The target is a histidine phosphatase family protein from Bacteroidota.

Target sequence: MKTLTLVRHAKSAPASIGQNDFDRPLNEKGLIDATVMAQRIAGRNIPINLFVCSPALRAMQTCKAFCDVYNFDIANIVSVKKLYNAHRIVFYDIVEELNNAIDHIALFAHNPGITQFINDLVPQFSVDNMPTCGVMSVAINTKTWAKFEAAEKQLLVFDYPKNMQNL

Starting minibinder sequence: MSPRDLSPADRARIDAAVARLRAMIERILGGRLPPDDVERLASKFRRKLVYGGSPEVTEPLIEATLAEFEAIIRELR

All structures and effects described here are computational predictions rather than measurements, and real binding may differ.

The R47N/Y51N variant is a far poorer predicted binder than the starting design, with no reliable placement on the target. In the starting binder's second helix, R47 forms salt bridges with target D93, E96 and E149 and lies against Y92, while Y51 rests on target R88 and hydrogen-bonds to D120. Short, neutral asparagines probably cannot replace either the charge or the ring.

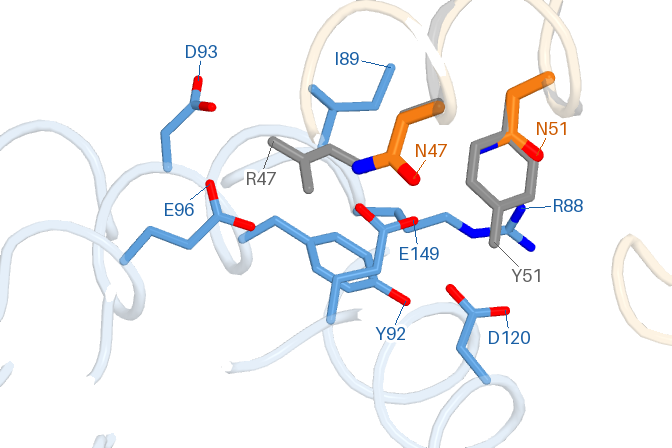
R47N/Y51N overlaid on the earlier pose near target R88, Y92, D93, E96, D120 and E149, with old side chains gray, new ones orange and target residues blue. Here and below, any dashes link polar atoms that lie close in one sampled model; a bond that most other predictions lack is treated as absent in the text.

With R4K/E39D, predicted binding is stronger, and this variant becomes the incumbent. In the binder's N-terminal loop, R4 only grazes target P123 and Q124, whereas K4 hydrogen-bonds to the backbone of N119, V122 and F125. D39 lies against target A146 and K147, as E39 does. Lysine's compact ammonium group suits a cluster of backbone carbonyls and plausibly explains the gain, although neither substitution is tested alone.

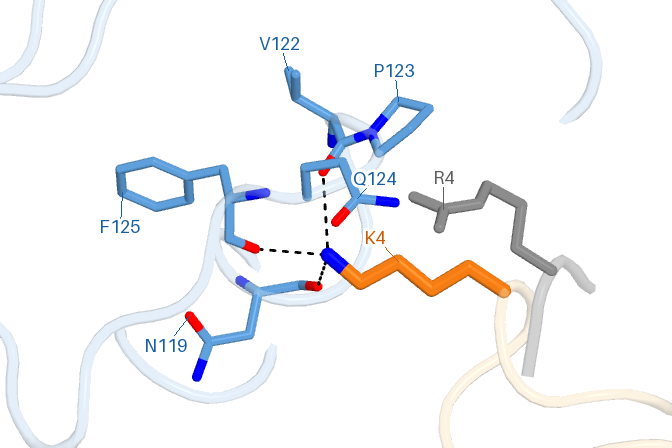
R4K beside target N119, V122, P123, Q124 and F125.

S43P/R47E is predicted to be severely damaging, leaving the binding mode unresolved. Binder S43 has only marginal contact with target E96, A146 and E149, but proline there could distort the second helix. Glutamate at 47 also brings a negative charge to the acidic patch that arginine complements.

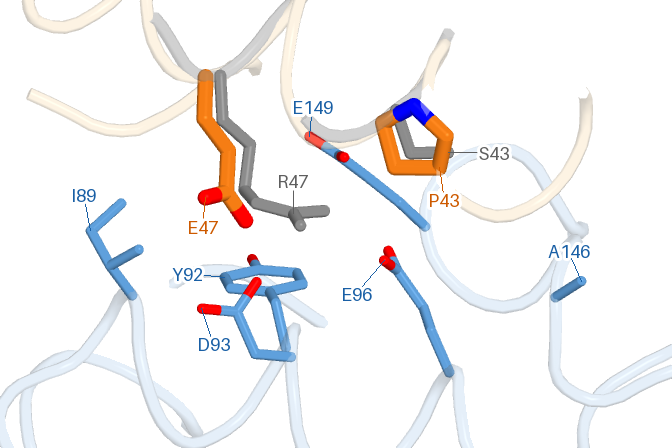
S43P/R47E overlaid on the earlier pose near target Y92, D93, E96, A146 and E149.

D39E/R47L is computed to be highly unfavorable and yields no credible complex. Glutamate at binder position 39 is compatible with the starting interface, so suspicion falls on L47, which could pack against target Y92 but cannot pair with the surrounding carboxylates.

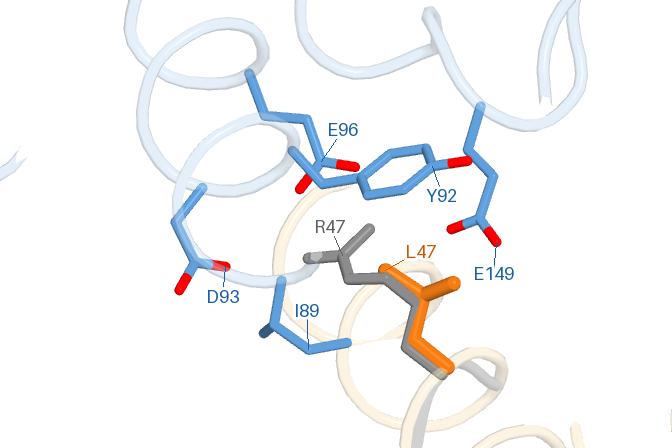
R47L overlaid on the earlier pose near target Y92, D93, E96 and E149.

For S2H/Y51V, predicted binding is much weaker, and the binder's position is uncertain. Binder S2 merely brushes target N119 and D120, whereas Y51 in the incumbent covers R88 and I89 and hydrogen-bonds to D120. Valine lacks both the reach and the hydroxyl, making it the likelier cause.

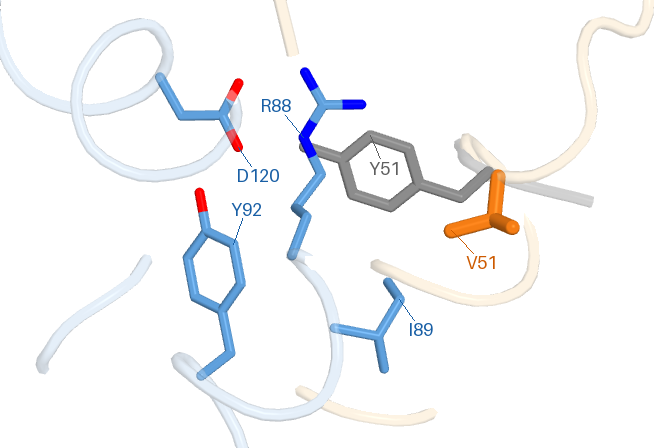
Y51V overlaid on the earlier pose near target R88, I89, Y92 and D120.

P3R/D36H is predicted to be strongly deleterious, with no dependable docking. In the incumbent, P3 sits against target D120, and D36, on the second helix, hydrogen-bonds to target N100 while touching T144 and A146. Histidine may fit that small polar site badly, and losing proline may loosen the loop.

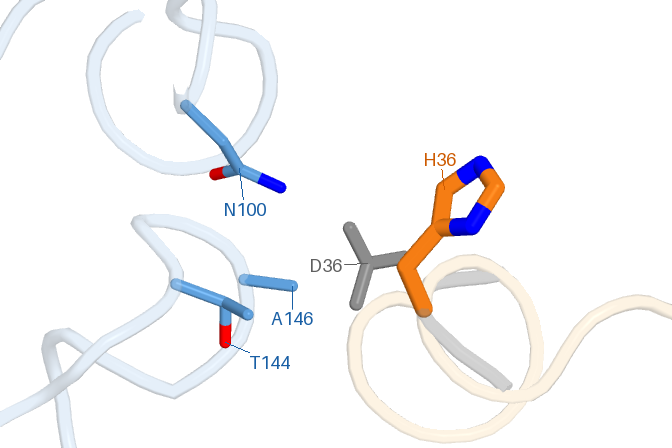
D36H overlaid on the earlier pose near target N100, T144 and A146.

K4Y/Y51D gives a poorer predicted binder. Y4 lies against target D120 and gives up lysine's backbone hydrogen bonds. D51 trades tyrosine's packing and hydrogen bond for a salt bridge with target R88, while binder S43 gains hydrogen bonds to target E96 and E149. The new polar contacts may help preserve a defined complex, but apparently do not make up for those lost.

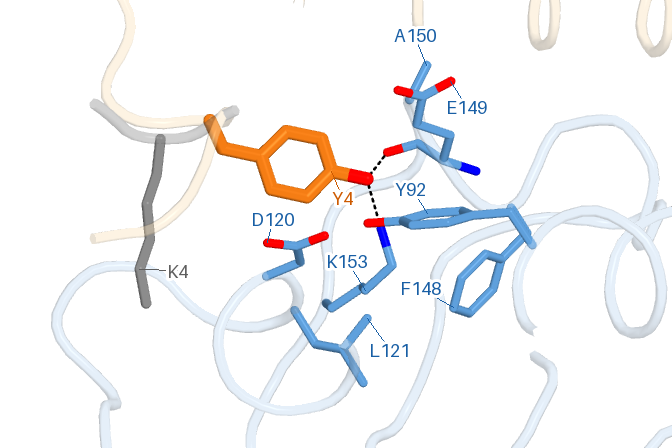
K4Y with surrounding target residues, including Y92, D120, L121, F148 and E149.

Predicted binding is far weaker for D36N/R47K, and no clear binding mode emerges, although both substitutions are conservative. N36 removes the binder's charge beside target N100. K47 keeps its charge but lacks the broad guanidinium group that spans target D93, E96 and E149. Either could be responsible.

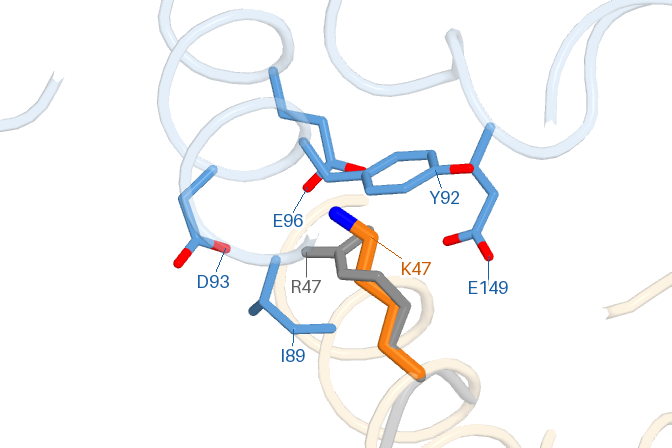
R47K overlaid on the earlier pose near target Y92, D93, E96 and E149.

M1R/M24E/L29M is predicted to be beneficial and is carried forward. Binder residue 1 only skims target R88 before and after, and positions 24 and 29, in the first helix, make no persistent target contact. Binder D39 gains a salt bridge with target K147, but the substituted residues' own contacts do not explain the improvement.

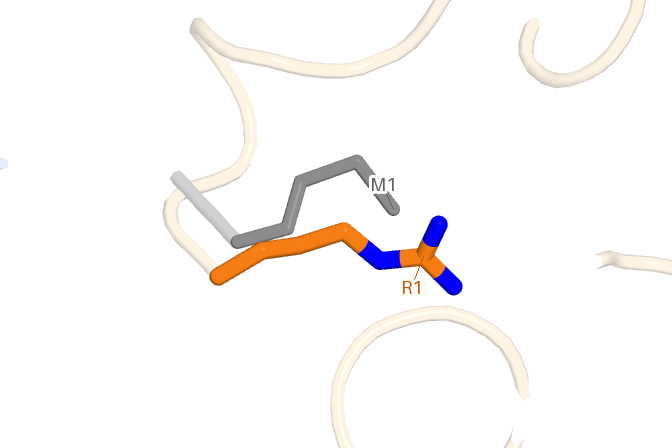
M1R, with no target residue close enough to be drawn.

D36H/D39Y/R47L is computed to be very unfavorable, and the complex is poorly defined. The binder loses the aspartate that hydrogen-bonds to target N100, the aspartate paired with K147 and the arginine facing the acidic patch. Charge complementarity probably suffers along much of the second helix.

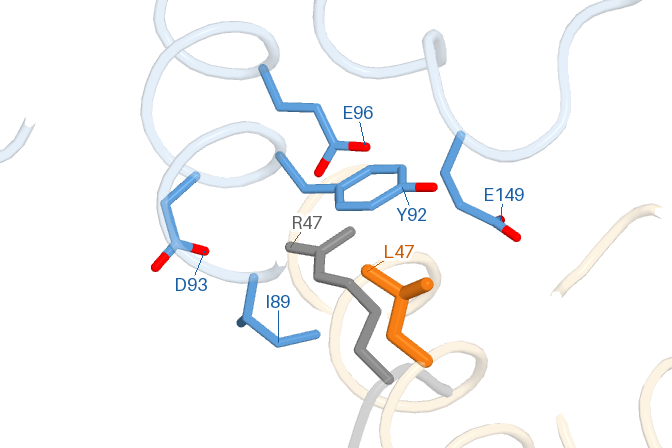
R47L among target I89, Y92, D93, E96 and E149.

The D36P/S43A variant is a much poorer predicted binder, lacking a trustworthy orientation. Alanine removes only a hydroxyl from binder S43, which is scarcely engaged. Proline seems the greater disturbance, since it cannot reproduce the side-chain hydrogen bond from D36 to target N100 and constrains the helix backbone.

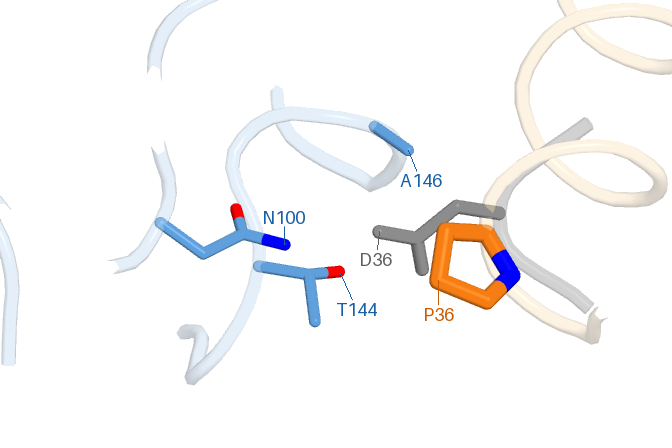
D36P beside target N100, T144 and A146.

S2R/D36E/Y51T is predicted to be highly damaging, with the binder's placement left in doubt. Binder S2 contributes little contact near target R88 and D120. E36 retains the charge but may overshoot target N100, and T51 offers a hydroxyl without tyrosine's reach toward D120 or its ring against R88 and I89.

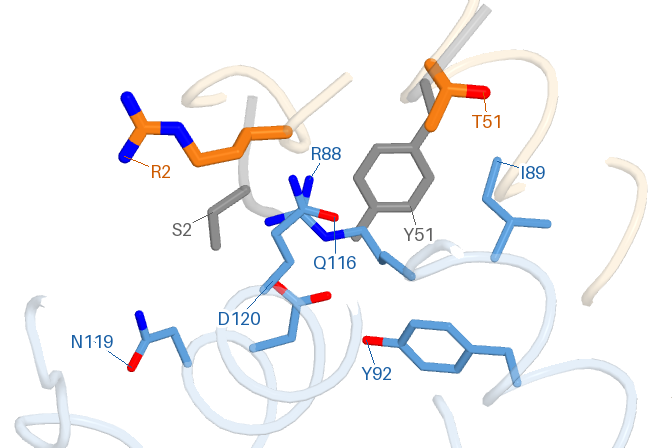
S2R/Y51T overlaid on the earlier pose near target R88, I89, N119 and D120.

P3H/D36H makes predicted binding much weaker and gives no convincing complex. It replaces the binder residues that contact target D120 and N100, respectively. Every variant containing D36H has fared badly, which suggests a poor fit near N100, though other substitutions always accompany it.

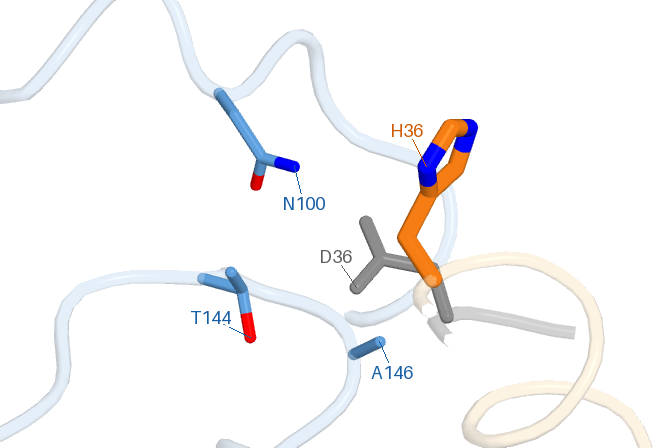
D36H beside target N100, T144 and A146.

R1Q/K4R is computed to be unfavorable. Q1 loses the binder's glancing contact with target R88. R4 keeps a hydrogen bond to the backbone of target N119, but lacks those that K4 makes to V122 and F125, as well as its packing on D120. This supports the inference that the site prefers lysine's shape, beyond positive charge alone.

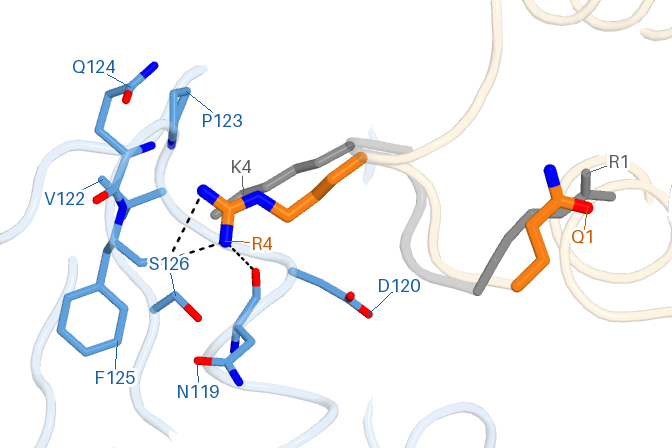
R1Q/K4R near target N119, D120, V122, P123 and F125.

S2Y/S43P is predicted to be severely deleterious, and the binder finds no well-defined position. Neither serine makes much contact, so lost interactions explain little. Proline may disrupt the helix that presents binder R40 and R47 to the target, though a clash from Y2 cannot be excluded.

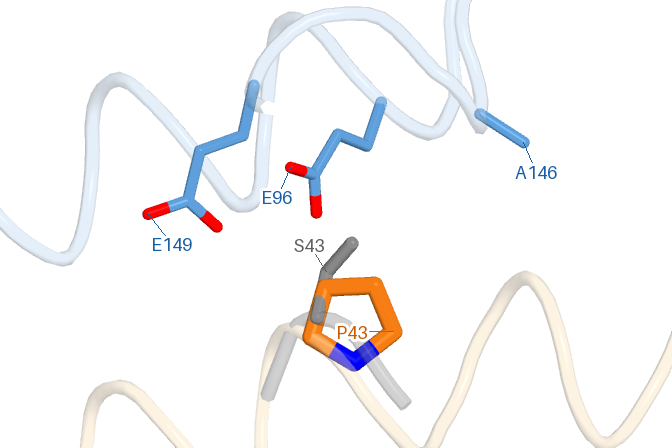
S43P beside target E96, A146 and E149.

With P3L/P60A, predicted binding is much stronger, and the variant becomes the incumbent. Whereas P3 touches target D120, L3 packs against Y92 and E149, giving the aromatic ring a hydrophobic partner. Binder S43 now contacts target E149, R46 forms a salt bridge with it, and R47 reaches I89, while K4 leaves D120. Position 60, in the third helix, has no lasting target contact in either form. Leucine is the more direct explanation, but alanine could help by regularizing that helix.

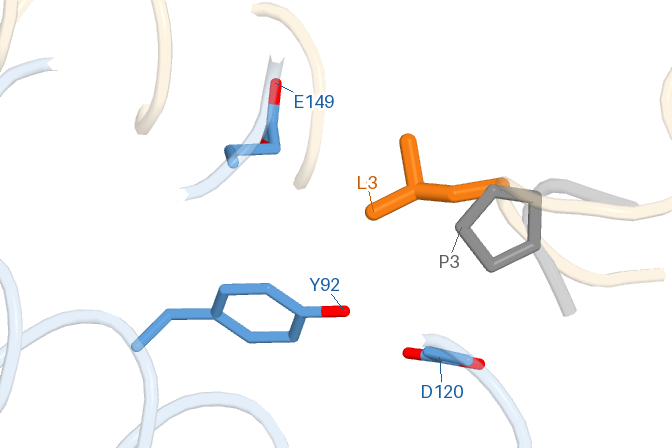
P3L near target Y92, D120 and E149.

L3A/S43R yields a far poorer predicted binder that cannot be placed with confidence. Alanine removes most of the binder side chain lying against target Y92 and E149. Arginine at 43 might seem suited to E149, but may be too bulky for serine's space and crowd binder R46 and R47 with more positive charge.

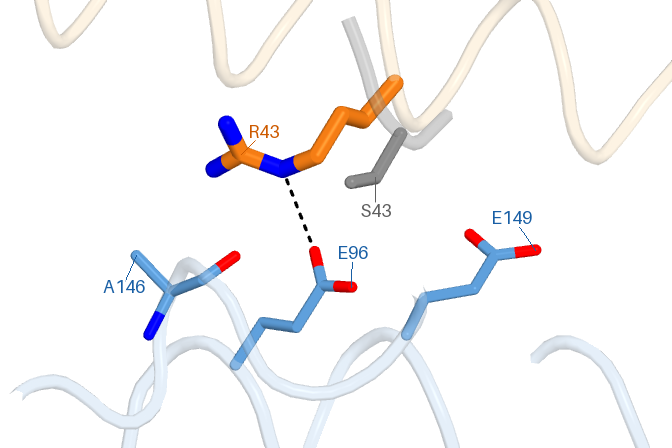
S43R beside target E96, A146 and E149.

For L3Y/D39E/I62V, predicted binding is weaker. Y3 holds no stable target contact, and the packing of binder S43 on target E149 and of R47 on I89 disappears. E39 still lies against target A146 and K147 but loses the salt bridge. Position 62, in the third helix, stays off the interface. The losses suggest that leucine and aspartate fit their sites better than the larger replacements.

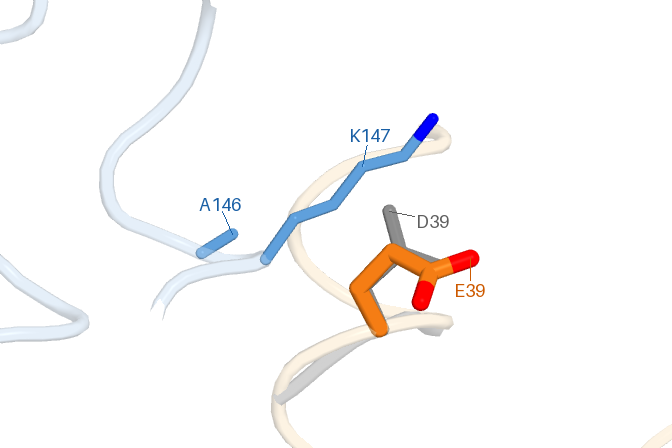
D39E beside target A146 and K147.

The best design overall is the P3L/P60A variant, which carries M1R/P3L/R4K/M24E/L29M/E39D/P60A relative to the start. Its predicted binding is much stronger than the starting design's, and its interface is modelled with confidence.

Final sequence: RSLKDLSPADRARIDAAVARLRAEIERIMGGRLPPDDVDRLASKFRRKLVYGGSPEVTEALIEATLAEFEAIIRELR

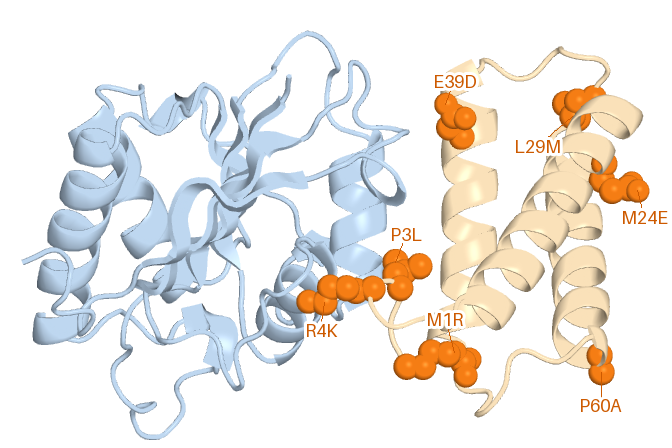
The final complex, with the target pale blue, the binder pale orange and side chains that differ from the start shown as orange spheres.

The predictions favor a binder whose second helix presents basic side chains to the target's acidic patch. Binder R47 is central, pairing with target D93, E96 and E149 and packing on I89 and Y92. Around it, binder R40 pairs with target E97 and hydrogen-bonds to the E96 backbone, K44 pairs with D93, and R46 with E149, although these positions are not varied. On one side, the helix favors aspartates at 36 and 39, facing target N100 and K147. On the other, it favors tyrosine at 51, covering R88 and I89 and reaching D120. In the binder's N-terminal loop, the preferred residues are leucine at 3, against target Y92 and E149, and lysine at 4, against the backbone of N119, V122 and F125.

The predictions disfavor replacing binder D36 or R47, even conservatively, removing the ring at 51, putting proline in the second helix, or exchanging the small serine at 43 for a bulky residue. Because every variant combines substitutions, these preferences for individual positions remain inferences.